# A Minibinder Against Phage T4 gp25

## The two contact helices

Our starting design was a 94-residue minibinder that laid two helices against gp25, a baseplate wedge protein of Enterobacteria phage T4.

Target sequence: ANINKLYSDIDPEMKMDWNKDVSRSLGLRSIKNSLLGIITTRKGSRPFDPEFGCDLSDQLFENMTPLTADTVERNIESAVRNYEPRIDKLAVNVIPVYDDYTLIVEIRFSVIDNPDDIEQIKLQLASSNRV

Starting design: SAFDEYLEFMLDVFESLSDASRKGAVASLLSKAERNGISPDEMEARIIRLVREYGDEEYAEPMRQMFEIMIEEYEDDPDVVRVGRNALAVLLNQ

The predicted pose of the binder on its target:
């Protein structure tokens, strides 16, 4: 429910807060890019770090059930915890889109520097066969 | 909680889903409740709380659709039907 309404450049204290907000925004973008990289990379695709990424086989997308969501949530959560240390709170939610053979993924997280500020990303995953 | 977060996420995307995927999403929600040991009474209380908090805004239509699926697709499960009917009644009387 928190919509962007912080737009001010009025005084030195606010300039200082504005500079903090810009730095926080750049750090957050770096973390979001890291999360996207982890989630969209299949394990074994990096020759020097074969454990990097998520274990999401093509047959998983072809045979989705309600239990598929739980499995994917756990795999993403584990991958994020293993490869993105700047995250404090983390919740992963997955909804199968059975007709499209895809998964809608929501990741709610906070960064260690601001543990009460919840951020989110949403993405849709498909098998490598259906790019 | 994990259940509450999933319910909110499901409602946020619900209208973009096909009918088949909407039914599947409700099935996933009910499965998540069962696996997490959430009784039908507790599920009802959590859903009704969300209806009272968000039911007169953008979520009213997806909530109505979800509750209708619970009533119509789960007619052999009296607990699910009860939850759907009670939540729908709260939604419509706001």
């Amino acid at each position: 429910a928190n919509i962007n309404k912080l737009y001010s450049d009025i005084d030195p204290e606010m300039k200082m807060d504005w500079n903090k907000d810009v730095s926080r925004s750049l750090g957050l973008r770096s973390i979001k890019n890291s999360l996207l990289g982890i989630i969209t990379t299949r394990k074994g695709s990096r020759p020097f770090d074969p454990e990097f990424g998520c274990d999401l086989s093509d047959q998983l997308f072809e045979n989705m059930t309600p239990l598929t969501a739980d499995t994917v949530e756990r795999n993403i959560e584990s991958a994020v915890r293993n490869y993105e240390p700047r995250i404090d709170k983390l919740a992963v939610n997955v909804i199968p889109v059975y007709d499209d053979y895809t998964l809608i993924v929501e990741i709610r997280f906070s960064v260690i520097d601001n543990p009460d500020d919840i951020e989110q990303i949403k993405l849709q995953l498909a098998s490598s066969n259906r790019v | 909680s994990a259940f509450d977060e999933y319910l909110e996420f499901m409602l946020d995307v619900f209208e973009s889903l096909s009918d088949a995927s909407r039914k599947g999403a409700v099935a996933s929600l009910l499965s998540k409740a069962e696996r997490n040991g959430i009784s039908p009474d507790e599920m009802e209380a959590r859903i009704i709380r969300l209806v009272r908090e968000y039911g007169d805004e953008e979520y009213a239509e997806p909530m109505r659709q979800m509750f209708e699926i619970m009533i119509e697709e789960y007619e052999d499960d009296p607990d699910v039907v009860r939850v759907g009917r009670n939540a729908l009644a709260v939604l419509l009387n706001q």

Every structure and binding outcome here was computed, and none was measured.

The binder's first helix lay across the target's strands. Its Tyr6, Phe9, Met10 and Val13 covered a patch around target Ile95 and Ile104, while Glu8 and Asp12 formed salt bridges with target Arg108 and Lys122. On the second helix, Ser21 hydrogen-bonded to the backbone of target Tyr98, and Lys32 and Arg35 met an acidic patch, target Asp70 and Glu73.

Each round edited the best design so far, which we will call the parent sequence.

## Along the second helix

Round 1 combined S21D and S28H, which rendered the binder no more or less sticky in the prediction. Asp21 kept the backbone bond to target Tyr98 but brought negative charge near target Asp99. Where Ser28 had only grazed the surface, His28 packed against target Ala69, Asp70 and Glu73, hydrogen-bonding to the last. A cost and a gain may have cancelled.

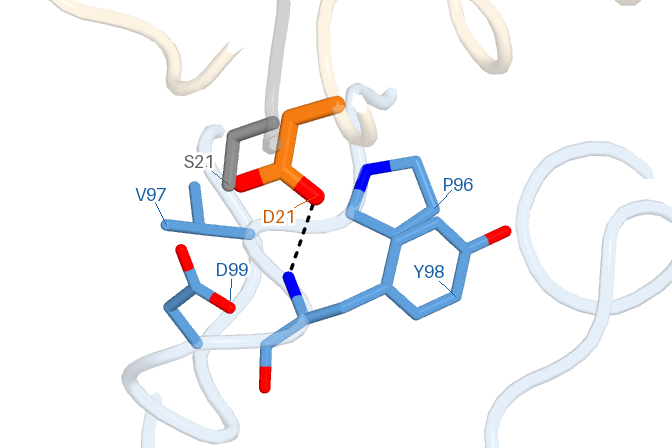
S21D beside target Pro96, Val97, Tyr98 and Asp99, with the old side chain gray, the new one orange and target residues blue. Here and below, any dashes link polar atoms that lie close in one sampled model; the description keeps to bonds found in a majority of the models.

Round 2 tried A20R, and its predicted affinity roughly equalled that of the parent sequence. Ala20 had no steady partner, whereas arginine reached target Tyr98. Elsewhere, binder Tyr6 lost its hydrogen bond to the backbone of target Val94. The edit was set aside.

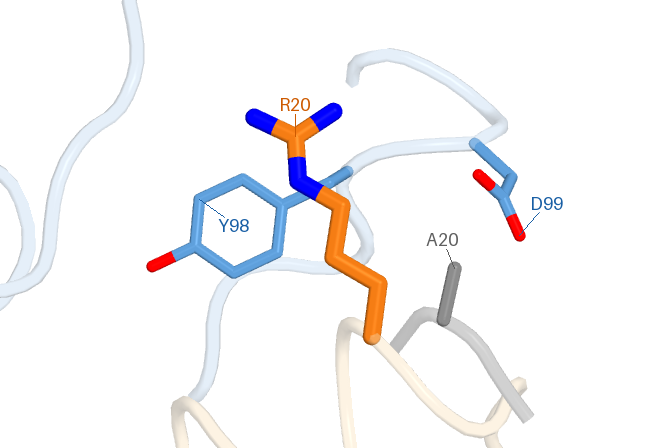
A20R beside target Tyr98 and Asp99.

In round 3, S31W alone was expected to bind about as tightly as the parent sequence. Tryptophan replaced an idle serine and covered target Pro66, Leu67 and Asp70, but binder Arg35 lost its salt bridge to that aspartate. Perhaps the added packing only paid for what was lost.

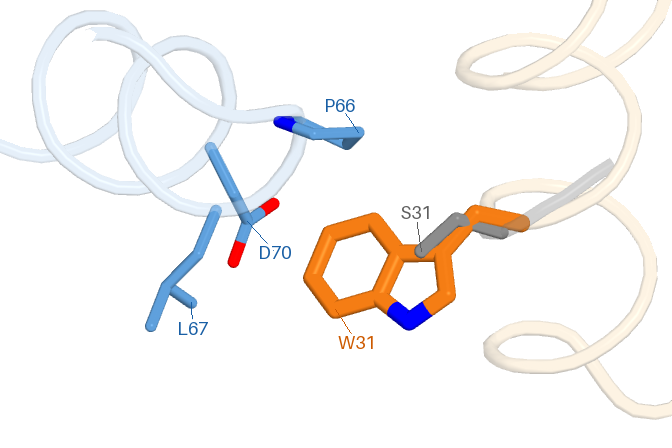
S31W beside target Pro66, Leu67 and Asp70.

## The hydrophobic patch on the strands

Round 4 brought V13L, and the modelled interaction was undermined. Leucine touched target Ile104 just as valine had, but binder Phe9 slipped off target Val94 and Val105. The longer side chain may have crowded its neighbour.

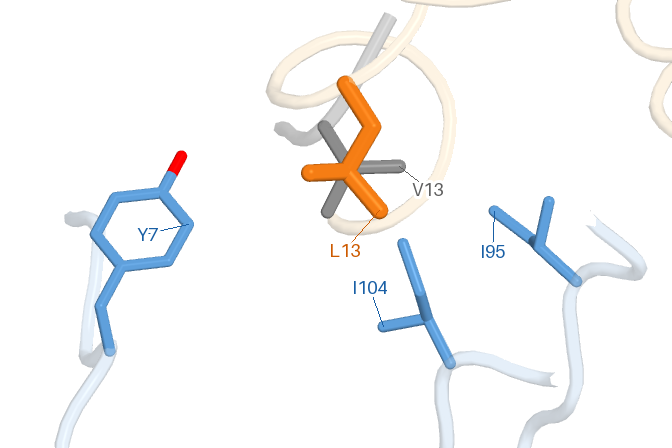
V13L beside target Tyr7, Ile95 and Ile104.

Introducing Y6F and M10I in round 5 kept predicted affinity about level. Both new residues still packed against target Ile95, although removing the tyrosine hydroxyl removed the bond to target Val94. This part of the patch seemed to tolerate other hydrophobic shapes, and the parent sequence stayed.

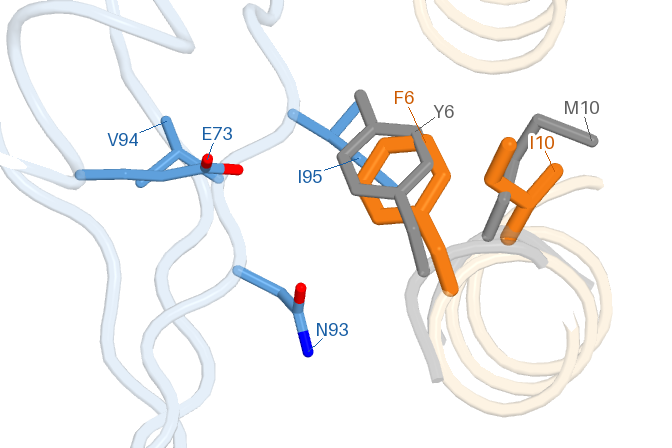
Y6F and M10I beside target Glu73, Asn93, Val94 and Ile95.

## Around target Tyr98

For S21N, in round 6, predicted affinity was compromised. Serine had bonded to the backbone of target Tyr98; with asparagine, the binder could not be placed reliably. A longer polar group may fit that spot poorly, but there were no dependable contacts to check.

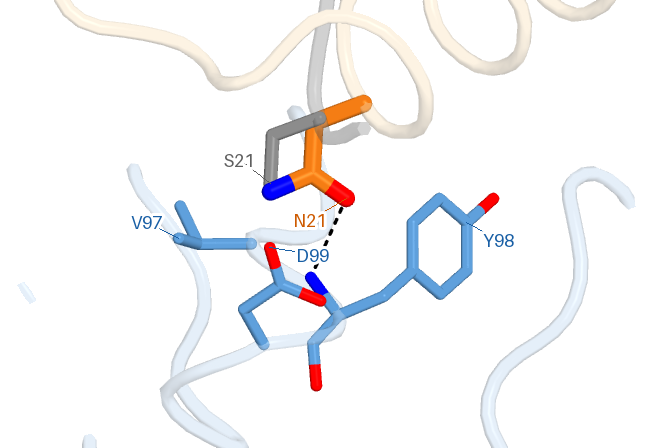
S21N beside target Val97, Tyr98 and Asp99.

Round 7 took S21D by itself, and it made the binder less sticky in the model. The pose was again uncertain, though repulsion from target Asp99 was a plausible contributor. Now recall round 1: the same edit broke even alongside S28H, suggesting that histidine had compensated for it.

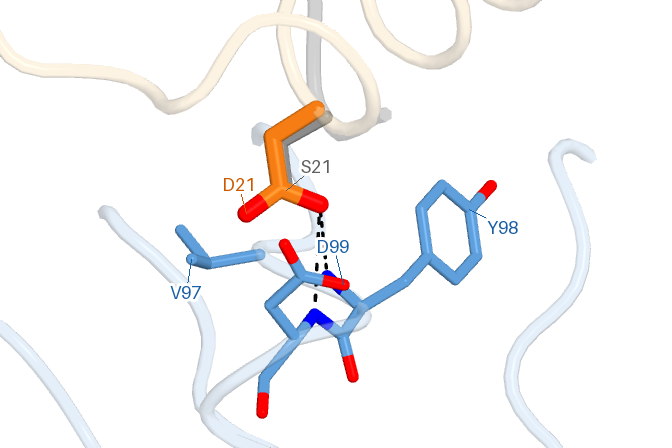
S21D beside target Val97, Tyr98 and Asp99.

Round 8 paired S21Y with R35Y, and the computed affinity trailed far behind that of the parent sequence. No trustworthy pose emerged. The pair removed both the serine that bonded to target Tyr98 and the arginine that paired with target Asp70, so we cannot divide the blame.

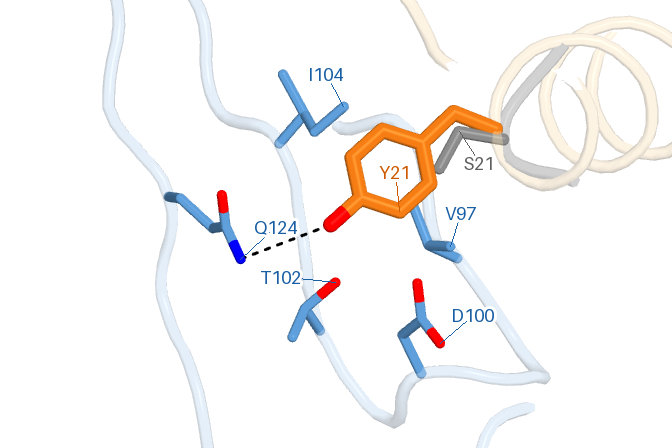
S21Y, with the old binder laid onto the new pose, beside target Val97, Asp100, Thr102, Ile104 and Gln124.

## The strands and their charged edge

Taken alone in round 9, E8Y was predicted to bind less tightly than the parent sequence. Glutamate had formed a salt bridge with target Arg108, while neutral tyrosine found no lasting partner. Binder Glu5 took over the bridge, apparently without making up the loss.

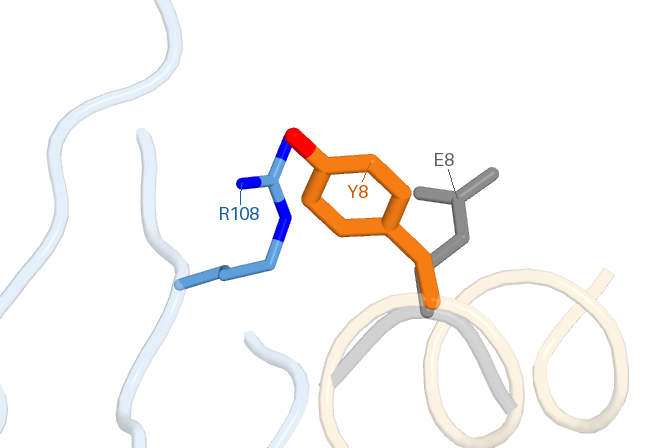
E8Y beside target Arg108.

With F9I in round 10, the predicted interaction was severely undermined. Phe9 had spread over target Asn93, Val94 and Ile95 on one strand and Ile104, Val105 and Glu106 on the next. Isoleucine left the binder without a reliable pose, probably because a short, branched side chain cannot cover what a flat ring does.

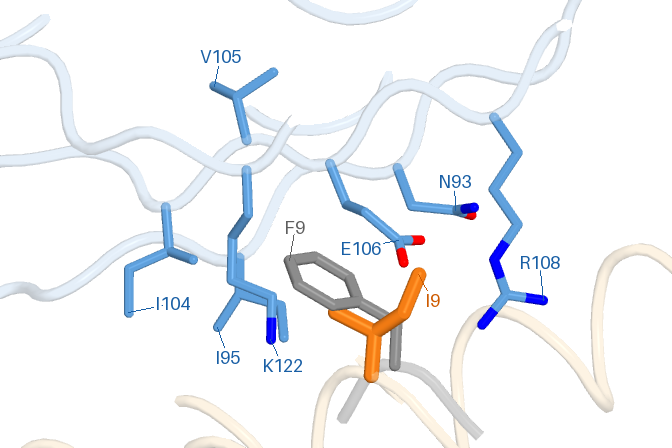
F9I beside target Asn93, Ile95, Ile104, Glu106 and their neighbours.

## Across both helices

Introducing Y6F and A20R together in round 11 raised predicted affinity slightly. Phe6 gave up the bond to target Val94 but still packed against target Asn93 and Ile95. Arg20, reaching where alanine had not, lay against target Tyr98 and formed a salt bridge with Asp99. That charge pairing may have helped, but A20R alone had only tied, so the credit belonged to the pair. Both edits entered the parent sequence.

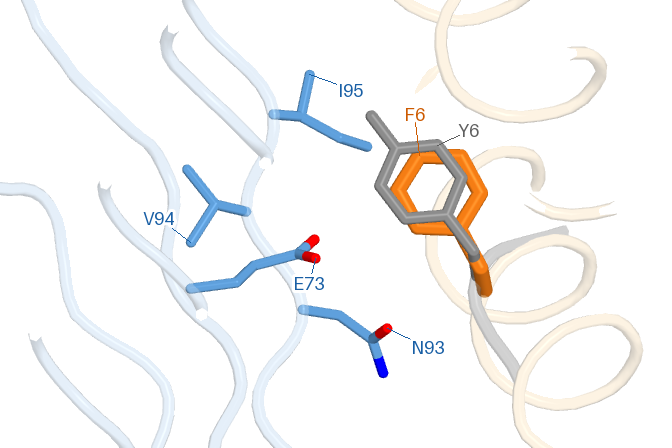
Y6F beside target Glu73, Asn93, Val94 and Ile95.

For S31H, in round 12, predicted affinity was improved. Serine had only brushed target Asp70, and histidine reached far enough to hydrogen-bond with it. Compare the tryptophan of round 3, which added packing without benefit: this acidic spot seemed to prefer a well-placed polar partner to bulk. The edit was carried forward, even though binder Arg35 now sat near the like charge of target Arg74.

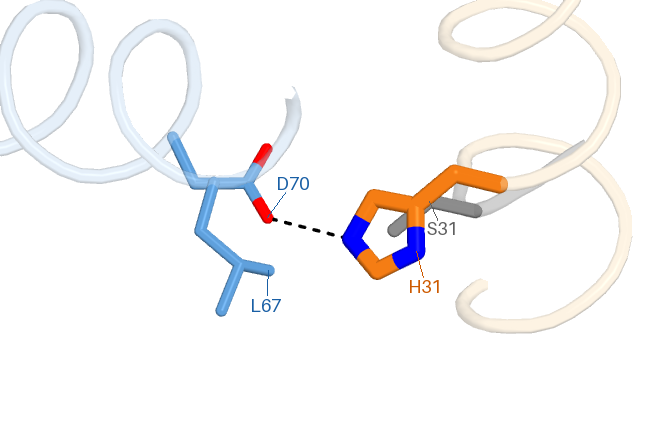
S31H beside target Leu67 and Asp70.

In round 13, E5Y left the modelled binder about as sticky as before. Glu5 had rested against target Arg108, and tyrosine kept that contact while adding target Ala91. Extra packing at this edge apparently counted for little, and the edit was not kept.

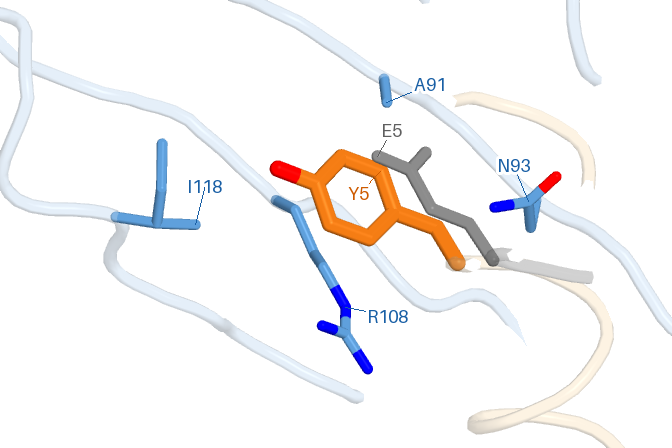
E5Y beside target Ala91, Asn93, Arg108 and Ile118.

Round 14 tried F9Y, whose predicted affinity fell short of that of the parent sequence. The ring kept most of its partners but lost target Val94, and binder Glu8 lost its salt bridge to target Arg108. Accommodating the added hydroxyl may have nudged the first helix out of place.

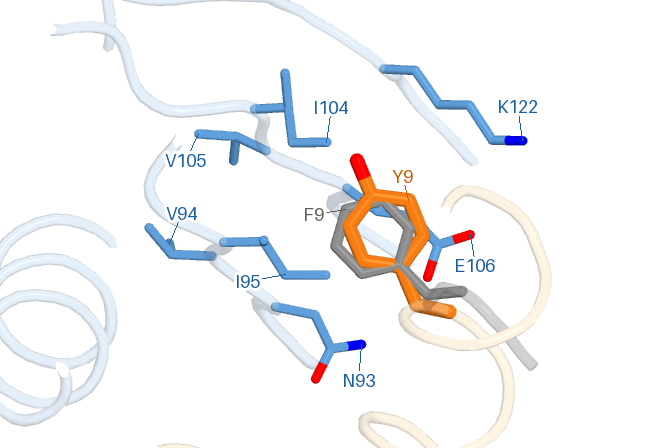
F9Y beside target Asn93, Val94, Ile95, Ile104, Glu106 and their neighbours.

In round 15, the S28I variant was expected to bind more tightly than the parent sequence. Serine had scarcely reached target Pro66, whereas isoleucine settled among target Pro66, Ala69 and Pro96. Filling that nonpolar hollow probably outweighed the loss of the bonds from binder Ser18 and Arg20 to target Asp99. It also fitted the earlier hint from histidine that this position had room to fill. S28I joined the parent sequence.

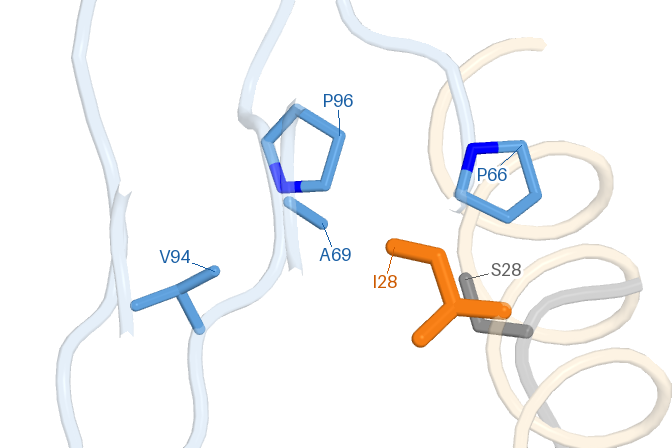
S28I beside target Pro66, Ala69, Val94 and Pro96.

## An outlying loop and the contact helices

Round 16 made the edit E75A, and the computed interaction was essentially undisturbed. Neither glutamate nor alanine at this binder loop position made steady contact with the target. New contacts between the first helix and the target's N-terminus brought no evident benefit, and the parent sequence stayed.

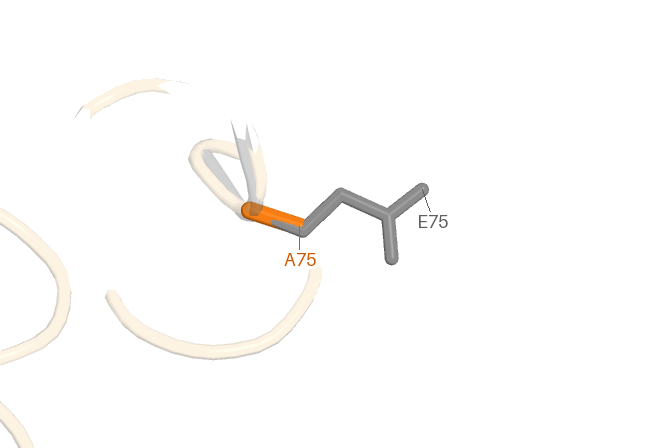
E75A, with no target residue close enough to be drawn.

Introducing F9I and R20E in round 17 lowered predicted affinity sharply. Ile9 kept target Ile95, Glu106 and Lys122 but lost the ring's contacts with Asn93, Val94 and Ile104. Glu20 still touched target Tyr98 but lacked arginine's hydrogen bond to the backbone of target Glu62. Since F9I alone had been very costly in round 10, we cannot say how much R20E contributed. Neither was kept.

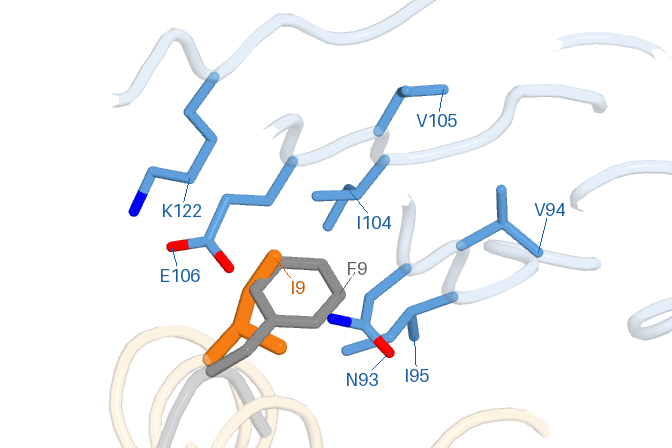
F9I beside target Asn93, Val94, Ile95, Ile104, Val105, Glu106 and Lys122.

## The whole interface

The best design came from round 15. It carried Y6F, A20R, S28I and S31H, had a confidently modelled interface, and was predicted to bind far better than the start.

Final design: SAFDEFLEFMLDVFESLSDRSRKGAVAILLHKAERNGISPDEMEARIIRLVREYGDEEYAEPMRQMFEIMIEEYEDDPDVVRVGRNALAVLLNQ

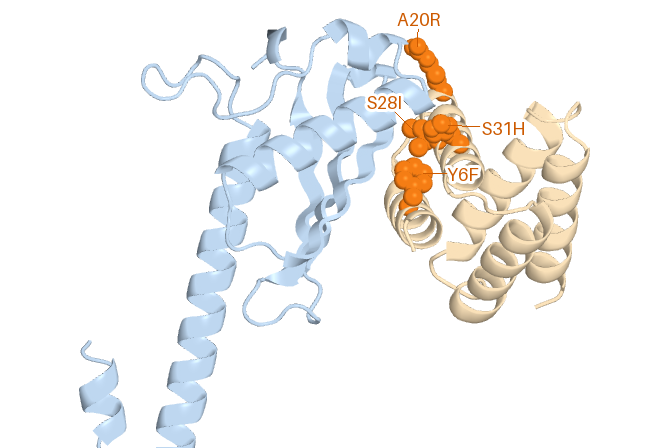
The final complex, with the target pale blue, the binder pale orange and side chains that differ from the start as orange spheres.

So what did this target want? On the binder's first helix, the predictions favored phenylalanine at position 9, spanning the target's strands, with hydrophobic support from positions 6, 10 and 13. Acidic residues at 8 and 12 paired with target Arg108 and Lys122.

On the second helix, they favored a small serine at 21 against the target backbone, isoleucine at 28 between the target's prolines, and histidine at 31 as a hydrogen-bond partner for target Asp70. Arginine at 20 offered a slight advantage when paired with phenylalanine at 6, and basic residues at 32 and 35 faced the acidic patch.

The predictions argued against isoleucine or tyrosine at binder position 9, leucine at 13, asparagine or aspartate at 21, and trading the charge at 8 for tyrosine. Large aromatics at 5 and 31 touched more of the target without improving predicted binding.